Researcher: The target is a bacterial archease domain-containing protein, or possibly one domain of it: MKSYKILDHTADIGIEVCGKTKKEALANTVEAMFDLIADSENISVVQEKHLTITGADTADMLINLLREALYLFHADAWLCKRCEILELNDEKVAARVFGEPYAAKKHQLKMEIKAVTYHTLKIERVEKGWRARVIFDV

The starting design is a 92-residue minibinder: MKEFIEETKKIPDIRASQLSYLGQVYARKKGLKNQNSFSPLALKYAFEFLELLGITPEQYEKIVEKQEKYFGKLSKYYRKVAKLFREYKKNQ

Predicted starting complex, target first:
Amino acid sequence: MKSYKILDHTADIGIEVCGKTKKEALANTVEAMFDLIADSENISVVQEKHLTITGADTADMLINLLREALYLFHADAWLCKRCEILELNDEKVAARVFGEPYAAKKHQLKMEIKAVTYHTLKIERVEKGWRARVIFDV
Amino acid sequence: MKEFIEETKKIPDIRASQLSYLGQVYARKKGLKNQNSFSPLALKYAFEFLELLGITPEQYEKIVEKQEKYFGKLSKYYRKVAKLFREYKKNQ
Repeated sequence: MKSYKILDHTADIGIEVCGKTKKEALANTVEAMFDLIADSENISVVQEKHLTITGADTADMLINLLREALYLFHADAWLCKRCEILELNDEKVAARVFGEPYAAKKHQLKMEIKAVTYHTLKIERVEKGWRARVIFDV
Repeated sequence: MKEFIEETKKIPDIRASQLSYLGQVYARKKGLKNQNSFSPLALKYAFEFLELLGITPEQYEKIVEKQEKYFGKLSKYYRKVAKLFREYKKNQ
């Protein structure tokens, strides 16, 4: 069972991700993005990387966190399996990401994410926790 | 760097979302790391990137408008960038 829901839209992909805390919602969004890229079941935790992200507001921090993780794949062919938010305040997010290098015989890519967009980008408190909504340019 | 710019120019119907992301990649290649998207330095590199691509403020606004129609949603963030890019070019 996936921790996110695909939102109905045009040819690109939007997702909605929940978490009991703001940190969990952020972490779950990173993990969901990578499950769109490749089956998360086939990604092993072999390596760890540390990310430090700033932003003008929470939405900007969310997009910058996603973009930093996406860049690891685009530049270093690195697939993220799991994300843990270590520190979150009004100015920064510190995170650990866990995963491994892409290997063509192990990982089948499901879709190409060209960019994360600001369209409908939001992370907000809801009745039972936090909800993030993101549209990807594919 | 020259190859990165030339490859970017080859992207057909490039969207504002792609320009924004690739602008951050450009800024990273210039040494800027992990800044909020609207800091003075982040904006400087974003506009420098657009100039290197030969994109004018009017062209950028049309790119944003096309993307908004495609997604069916307005975006205050891309509109803010478009406004700031016009102001940047006026003050050169």

Where do they meet?

Modeller: Every structure and binding outcome here comes from computation, not measurement. The binder's second helix lies against the target's helical residues N64, R67, E68, Y71 and H74 and reaches its strand residues K114 and D137. The following binder loop runs past target T54 and D60, while the fourth and fifth helices meet target loops at D12 and T117 to H119.

Researcher: Is binding to the target enhanced by the R28→M + Y77→F variant?

Modeller: No, predicted binding is greatly diminished. Binder R28 forms a salt bridge with target E68 and rests on target Y71, while binder Y77 lies against target Y118. The variant has no reliable placement. Losing the charge is a plausible cause, but the missing tyrosine hydroxyl could also matter.

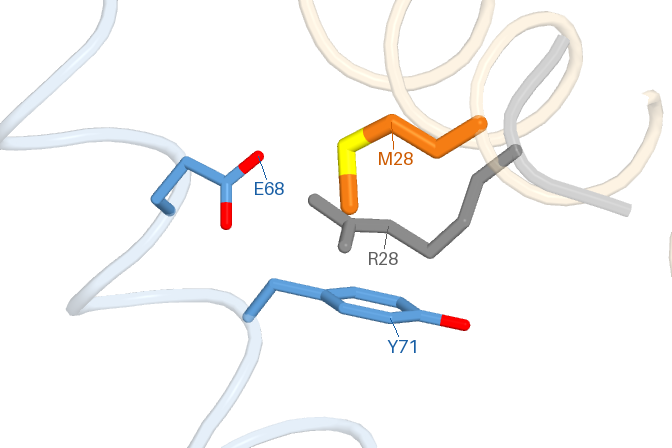
R28→M beside target E68 and Y71, with the old side chain gray, the new one orange and target residues blue. Each close-up shows one of several predicted models, with close polar atoms joined by dashes; the text goes by what most predictions agree on, which may be fewer bonds.

Researcher: If V25→I went into the binder, would the complex be more or less stable?

Modeller: About equally stable in the prediction, so the starting design remains the baseline. Either side chain on the second helix touches target Y71. Binder Y21 gains contact with that ring while binder R28 loses it, so the extra carbon may simply redistribute packing.

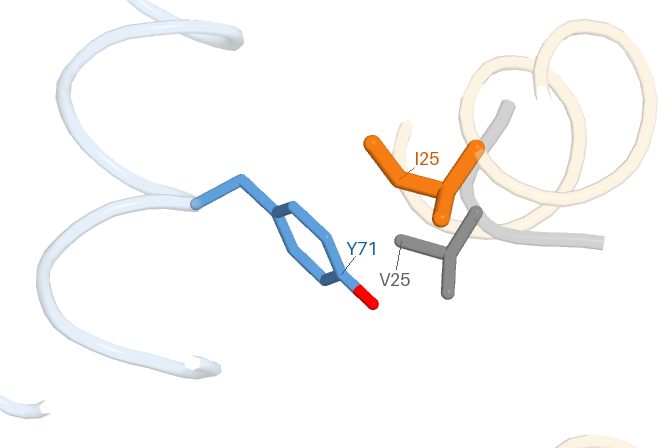
V25→I beside target Y71.

Researcher: Verdict on V25→I + Y70→R?

Modeller: Beneficial for predicted binding, and this becomes the baseline. On the fourth helix, Y70 touches and hydrogen-bonds to target D12. Arginine instead forms a salt bridge with that carboxylate and a hydrogen bond to the backbone of target V138. Binder I25 still meets target Y71. Since V25→I alone is neutral, the new charge pairing probably supplies the gain.

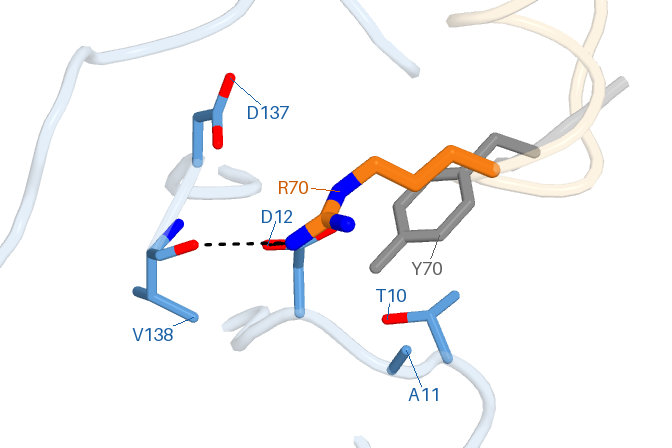
Y70→R near target D12, D137 and V138.

Researcher: Is Q24→Y + K73→G predicted to strengthen or weaken binding?

Modeller: Predicted to strengthen it, and both changes join the baseline. Q24, on the second helix, hydrogen-bonds to target N64. Tyrosine spreads across target N64, R67 and E68 and hydrogen-bonds to the last. In a binder loop, glycine gives up lysine's contact with target T120 and only grazes target H119. A broad ring covering the target helix is an appealing explanation, but neither change is tested alone.

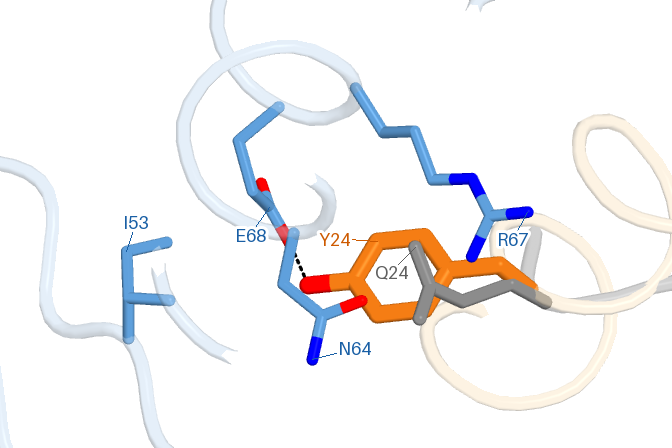
Q24→Y near target N64, R67 and E68.

Researcher: True or false: K76→E would boost the binder's affinity.

Modeller: False; predicted affinity stays level, and K76 stays. Neither residue at this fifth-helix position makes lasting contact with the target, which probably explains why reversing the charge matters so little.

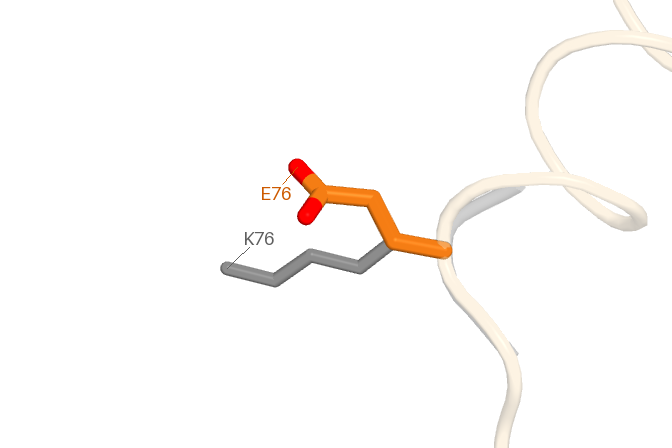
K76→E, with no target residue near enough to show.

Researcher: Is binding enhanced by R86→K?

Modeller: No, it is essentially unaltered in the prediction, and the baseline keeps R86. This swap, also on the fifth helix, preserves the positive charge, and neither side chain steadily engages the target.

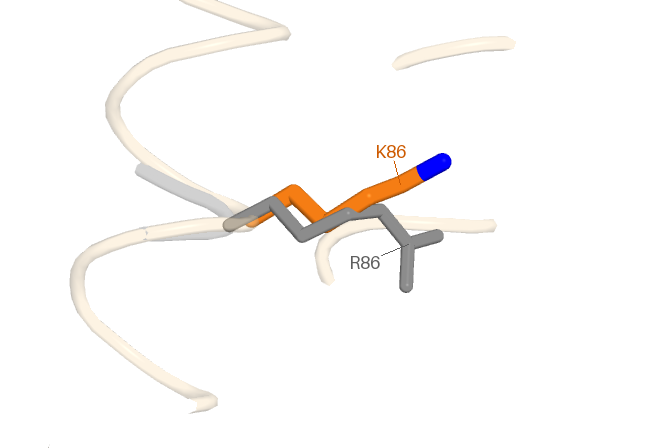
R86→K, with no target residue within drawing range.

Researcher: With K29→R, would the complex be more or less stable?

Modeller: About equally stable as modelled, so K29 remains. From the second helix, both residues lie against target Y71 and hydrogen-bond to it. A long chain with a positive, hydrogen-donating tip seems to serve in either form.

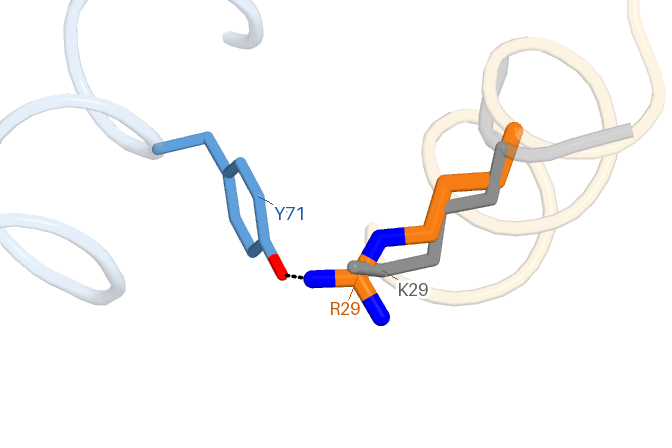
K29→R beside target Y71.

Researcher: Verdict on S17→I + Y78→A?

Modeller: Strongly detrimental in the prediction. S17, on the second helix, touches target T117 and hydrogen-bonds to target D137. Y78, on the fifth, lies against target Y118 and H119 and bonds to the former's backbone. The variant yields no trustworthy complex. Isoleucine cannot replace serine's hydrogen bond, and alanine lacks tyrosine's ring and reach, so either could be responsible.

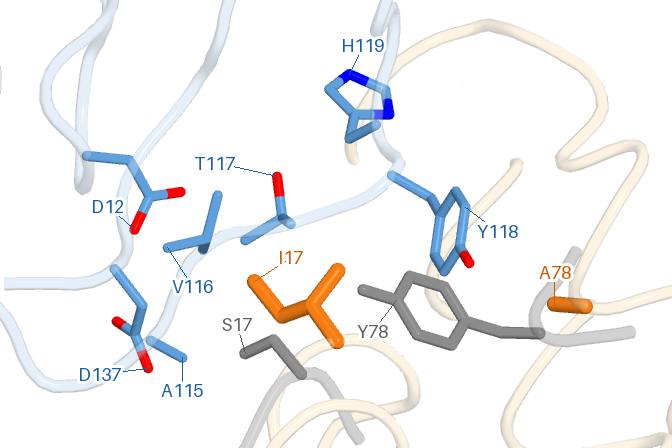
S17→I + Y78→A near target T117, Y118, H119 and D137.

Researcher: Is R15→K predicted to strengthen or weaken binding?

Modeller: Predicted to weaken it greatly. Binder loop residue R15 lies against target D137 and forms a salt bridge with it, despite the nearby positive charge of target K114. Lysine bridges to target D12 and D137, so charge pairing does not explain the drop. Binder F71 loses its packing against target D12 and T117, suggesting that arginine's broad, flat tip may help organize this region.

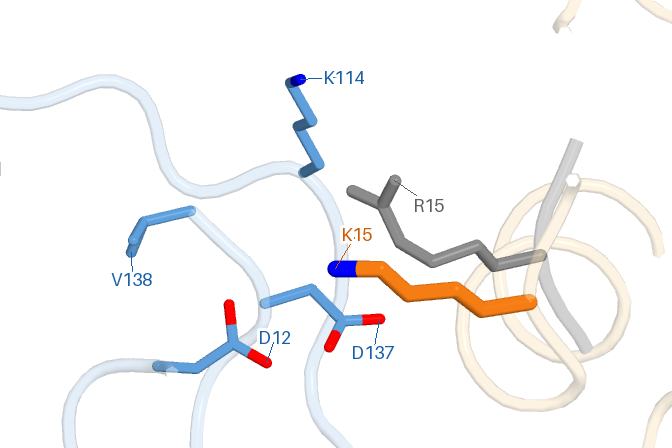
R15→K near target D12, K114 and D137.

Researcher: True or false: I25→V would boost affinity.

Modeller: False; computed affinity stays level, and the baseline keeps I25. Valine still touches target Y71, and binder R28 regains its contact there. This agrees with the earlier swap in the opposite direction.

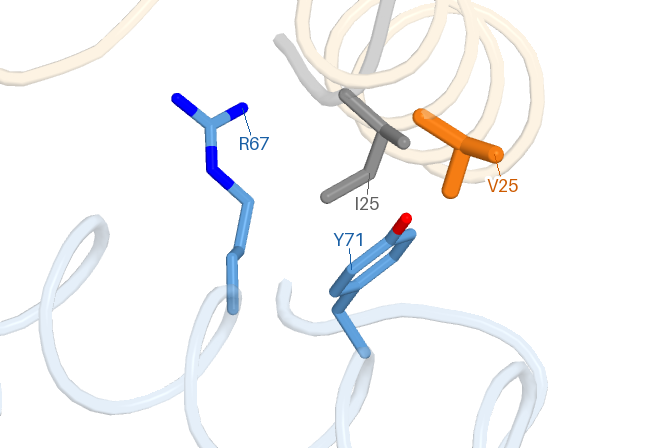
I25→V near target R67 and Y71.

Researcher: Is binding enhanced by Q18→Y + S20→L?

Modeller: No, predicted binding is diminished. Both sit on the second helix. Tyrosine touches target K114 just as glutamine does, but leucine loses serine's hydrogen bond to target R67 and finds no lasting replacement. Binder Y24 also loses packing against target N64 and E68. The missing serine hydroxyl may contribute, though the changes cannot be separated.

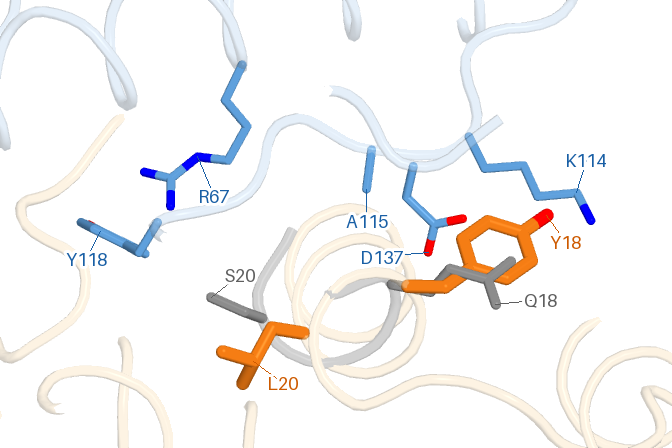
Q18→Y + S20→L near target R67 and K114.

Researcher: If S37→V went in, would the complex be more or less stable?

Modeller: More stable by prediction, making this the new baseline. Binder loop residue S37 hydrogen-bonds through its side chain to target D60 and Y118. Valine gives those bonds up but keeps the backbone bond to D60 and packs against that residue. Nearby, binder Q35 gains packing against target I53 and hydrogen bonding with target T54. The branched side chain may settle the loop against the target's strand.

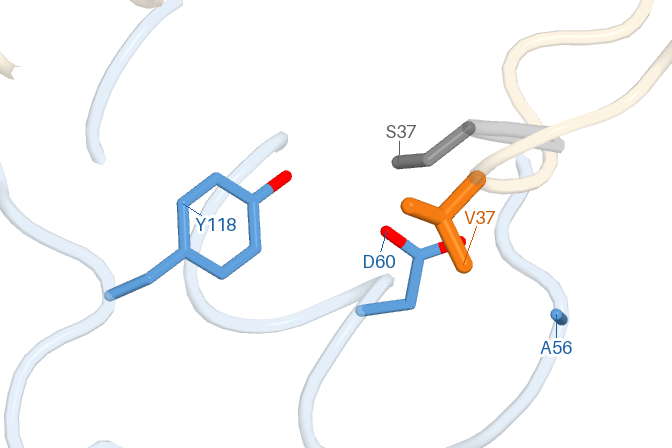
S37→V near target A56, D60 and Y118.

Researcher: Verdict on K29→I?

Modeller: Highly detrimental to predicted binding. Lysine lies along target Y71 and hydrogen-bonds to it, whereas isoleucine hardly reaches it. Binder Q35 also loses its newly gained contacts. Since arginine is tolerated here, the position appears to need length and a polar or positive tip.

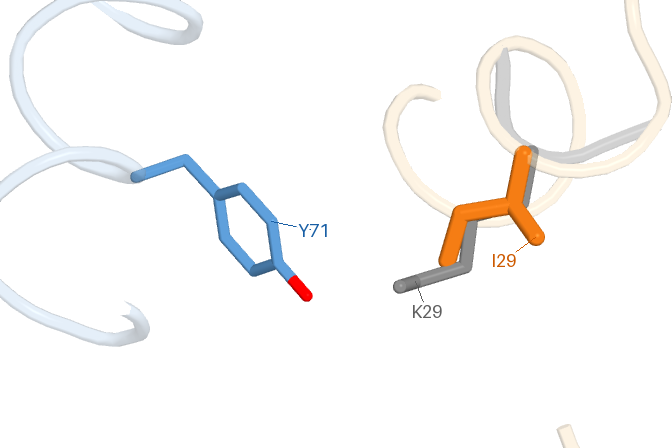
K29→I beside target Y71.

Researcher: Is Y24→R + V37→I predicted to strengthen or weaken binding?

Modeller: Predicted to weaken it sharply. In the baseline, Y24 covers target N64, R67 and E68, and binder V37 sits against target D60. The variant's position is too uncertain to read contacts from. Arginine might be repelled by target R67, or isoleucine might crowd the loop, but both ideas are conjecture.

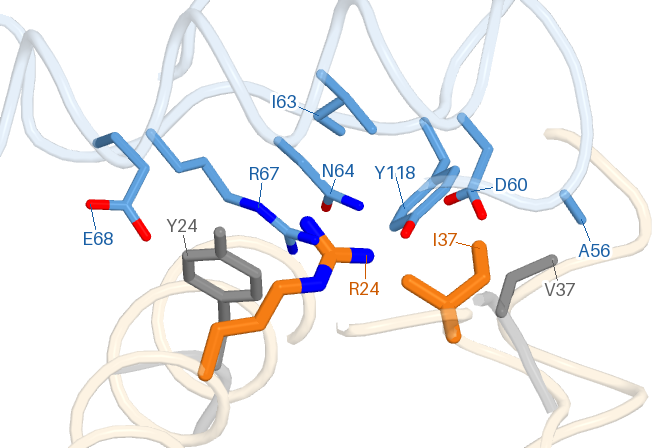
Y24→R + V37→I overlaid on the baseline's pose, near target D60, N64, R67 and E68.

Researcher: True or false: Q18→Y + Q67→E would boost affinity.

Modeller: False; predicted affinity falls steeply. The direct contacts do not explain it: binder position 18 still touches target K114, and position 67, on the fourth helix, still touches and hydrogen-bonds to target H119. Elsewhere, binder R15 trades its bond to the target's V138 backbone for a salt bridge with target D12. Q18→Y also appears in an earlier poorer variant, which makes it suspect, but it never appears alone.

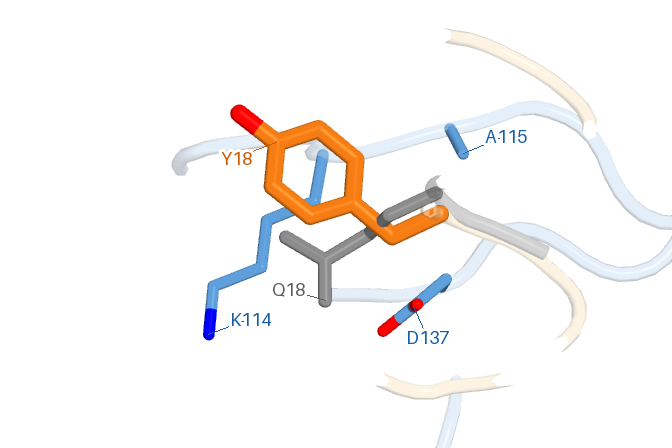
Q18→Y near target K114, A115 and D137.

Researcher: Is binding enhanced by Q35→L + F71→H?

Modeller: No, modelled binding is diminished. In the binder loop, leucine retains only backbone bonding to target T54, losing glutamine's side-chain bonds and packing along that strand. On the fourth helix, F71 nestles among target D12, T117, H119, I135 and D137. Histidine bonds to target D12 and touches target H9, but loses contact with I135 and D137. Either the loop's lost polar contacts or the ring's reduced hydrophobic packing could account for this.

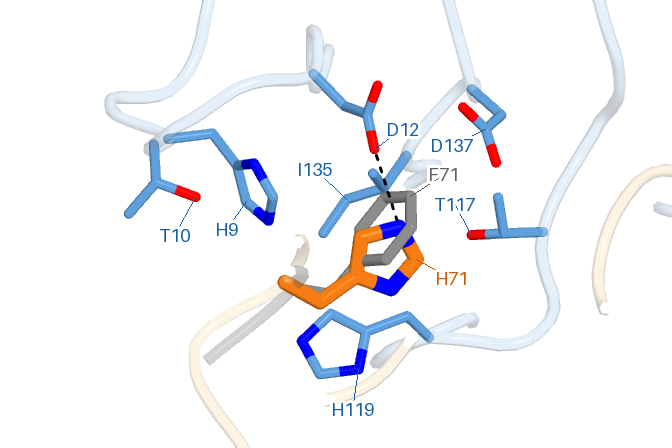
F71→H near target H9, D12, T117, H119 and I135.

Researcher: With E68→D + F71→M in the binder, would the complex be more or less stable?

Modeller: Less stable, as computed. The binder's own E68, on the fourth helix, only brushes target H119. Aspartate hydrogen-bonds to that histidine, while binder Q67 loses its bond to it. Methionine keeps most of phenylalanine's neighbours but loses target D137. A flexible chain may fill this patch less well than a ring, though the rearranged bonding could also be responsible.

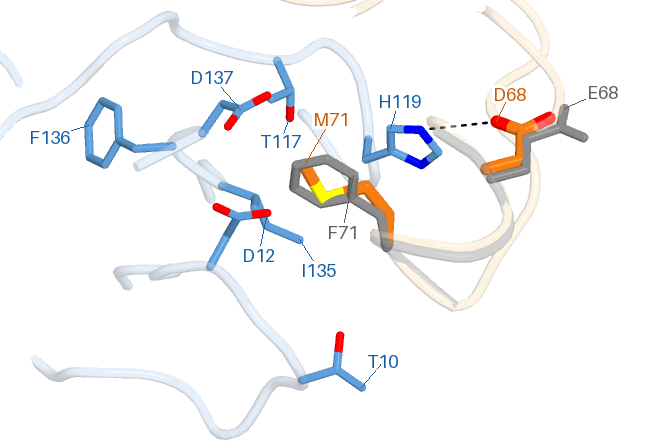
E68→D + F71→M near target D12, H119, I135 and D137.

Researcher: Verdict on R28→Q + S75→L?

Modeller: Severely detrimental in the prediction. Binder R28 pairs with target E68, while binder loop residue S75 skims target Y118 and H119. No dependable arrangement emerges for the variant. Both variants that remove R28 fare this way, which points toward its salt bridge, but each carries another change, and leucine could crowd the target loop.

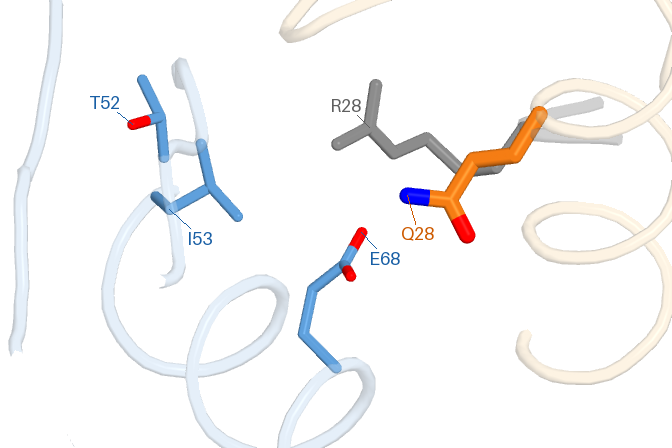
R28→Q overlaid on the baseline's pose, near target T52, I53 and E68.

Researcher: Which design comes out best overall?

Modeller: The one carrying Q24→Y + V25→I + S37→V + Y70→R + K73→G. It is predicted to bind far better than the start, with a confidently modelled interface. Its sequence is: MKEFIEETKKIPDIRASQLSYLGYIYARKKGLKNQNVFSPLALKYAFEFLELLGITPEQYEKIVEKQEKRFGGLSKYYRKVAKLFREYKKNQ

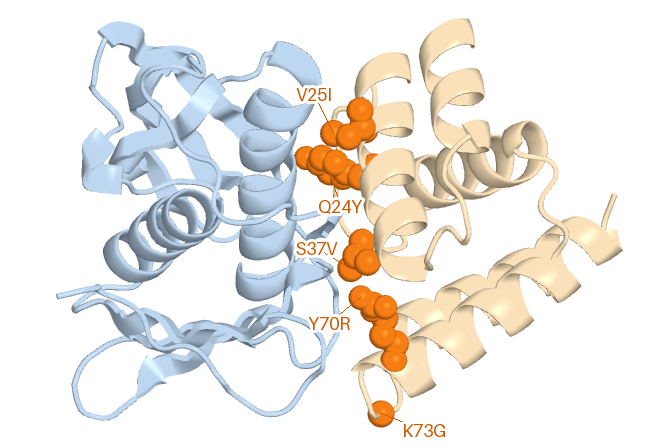
The final complex, with the target pale blue, the binder pale orange and side chains that differ from the start as orange spheres.

Researcher: What does this target want from a binder?

Modeller: The predictions favor arginines facing its acidic residues: binder R15 at target D137, binder R70 at target D12 and, less certainly, binder R28 at target E68. Target Y71 suits a long, positive hydrogen-bond donor at binder position 29, with valine or isoleucine at 25. In the binder loop, valine is favored at 37, against target D60.

Evidence from paired changes suggests keeping aromatic rings at binder 24, across the target helix, and at 71 and 78, around target T117 to H119. It likewise supports polar side chains at binder 17, 20 and 35, for target D137, R67 and T54 respectively.

The clearest things to avoid in the binder are lysine at 15, despite its matching charge, and isoleucine at 29. The swaps at 76 and 86, which make no steady contact with the target, offer no predicted gain.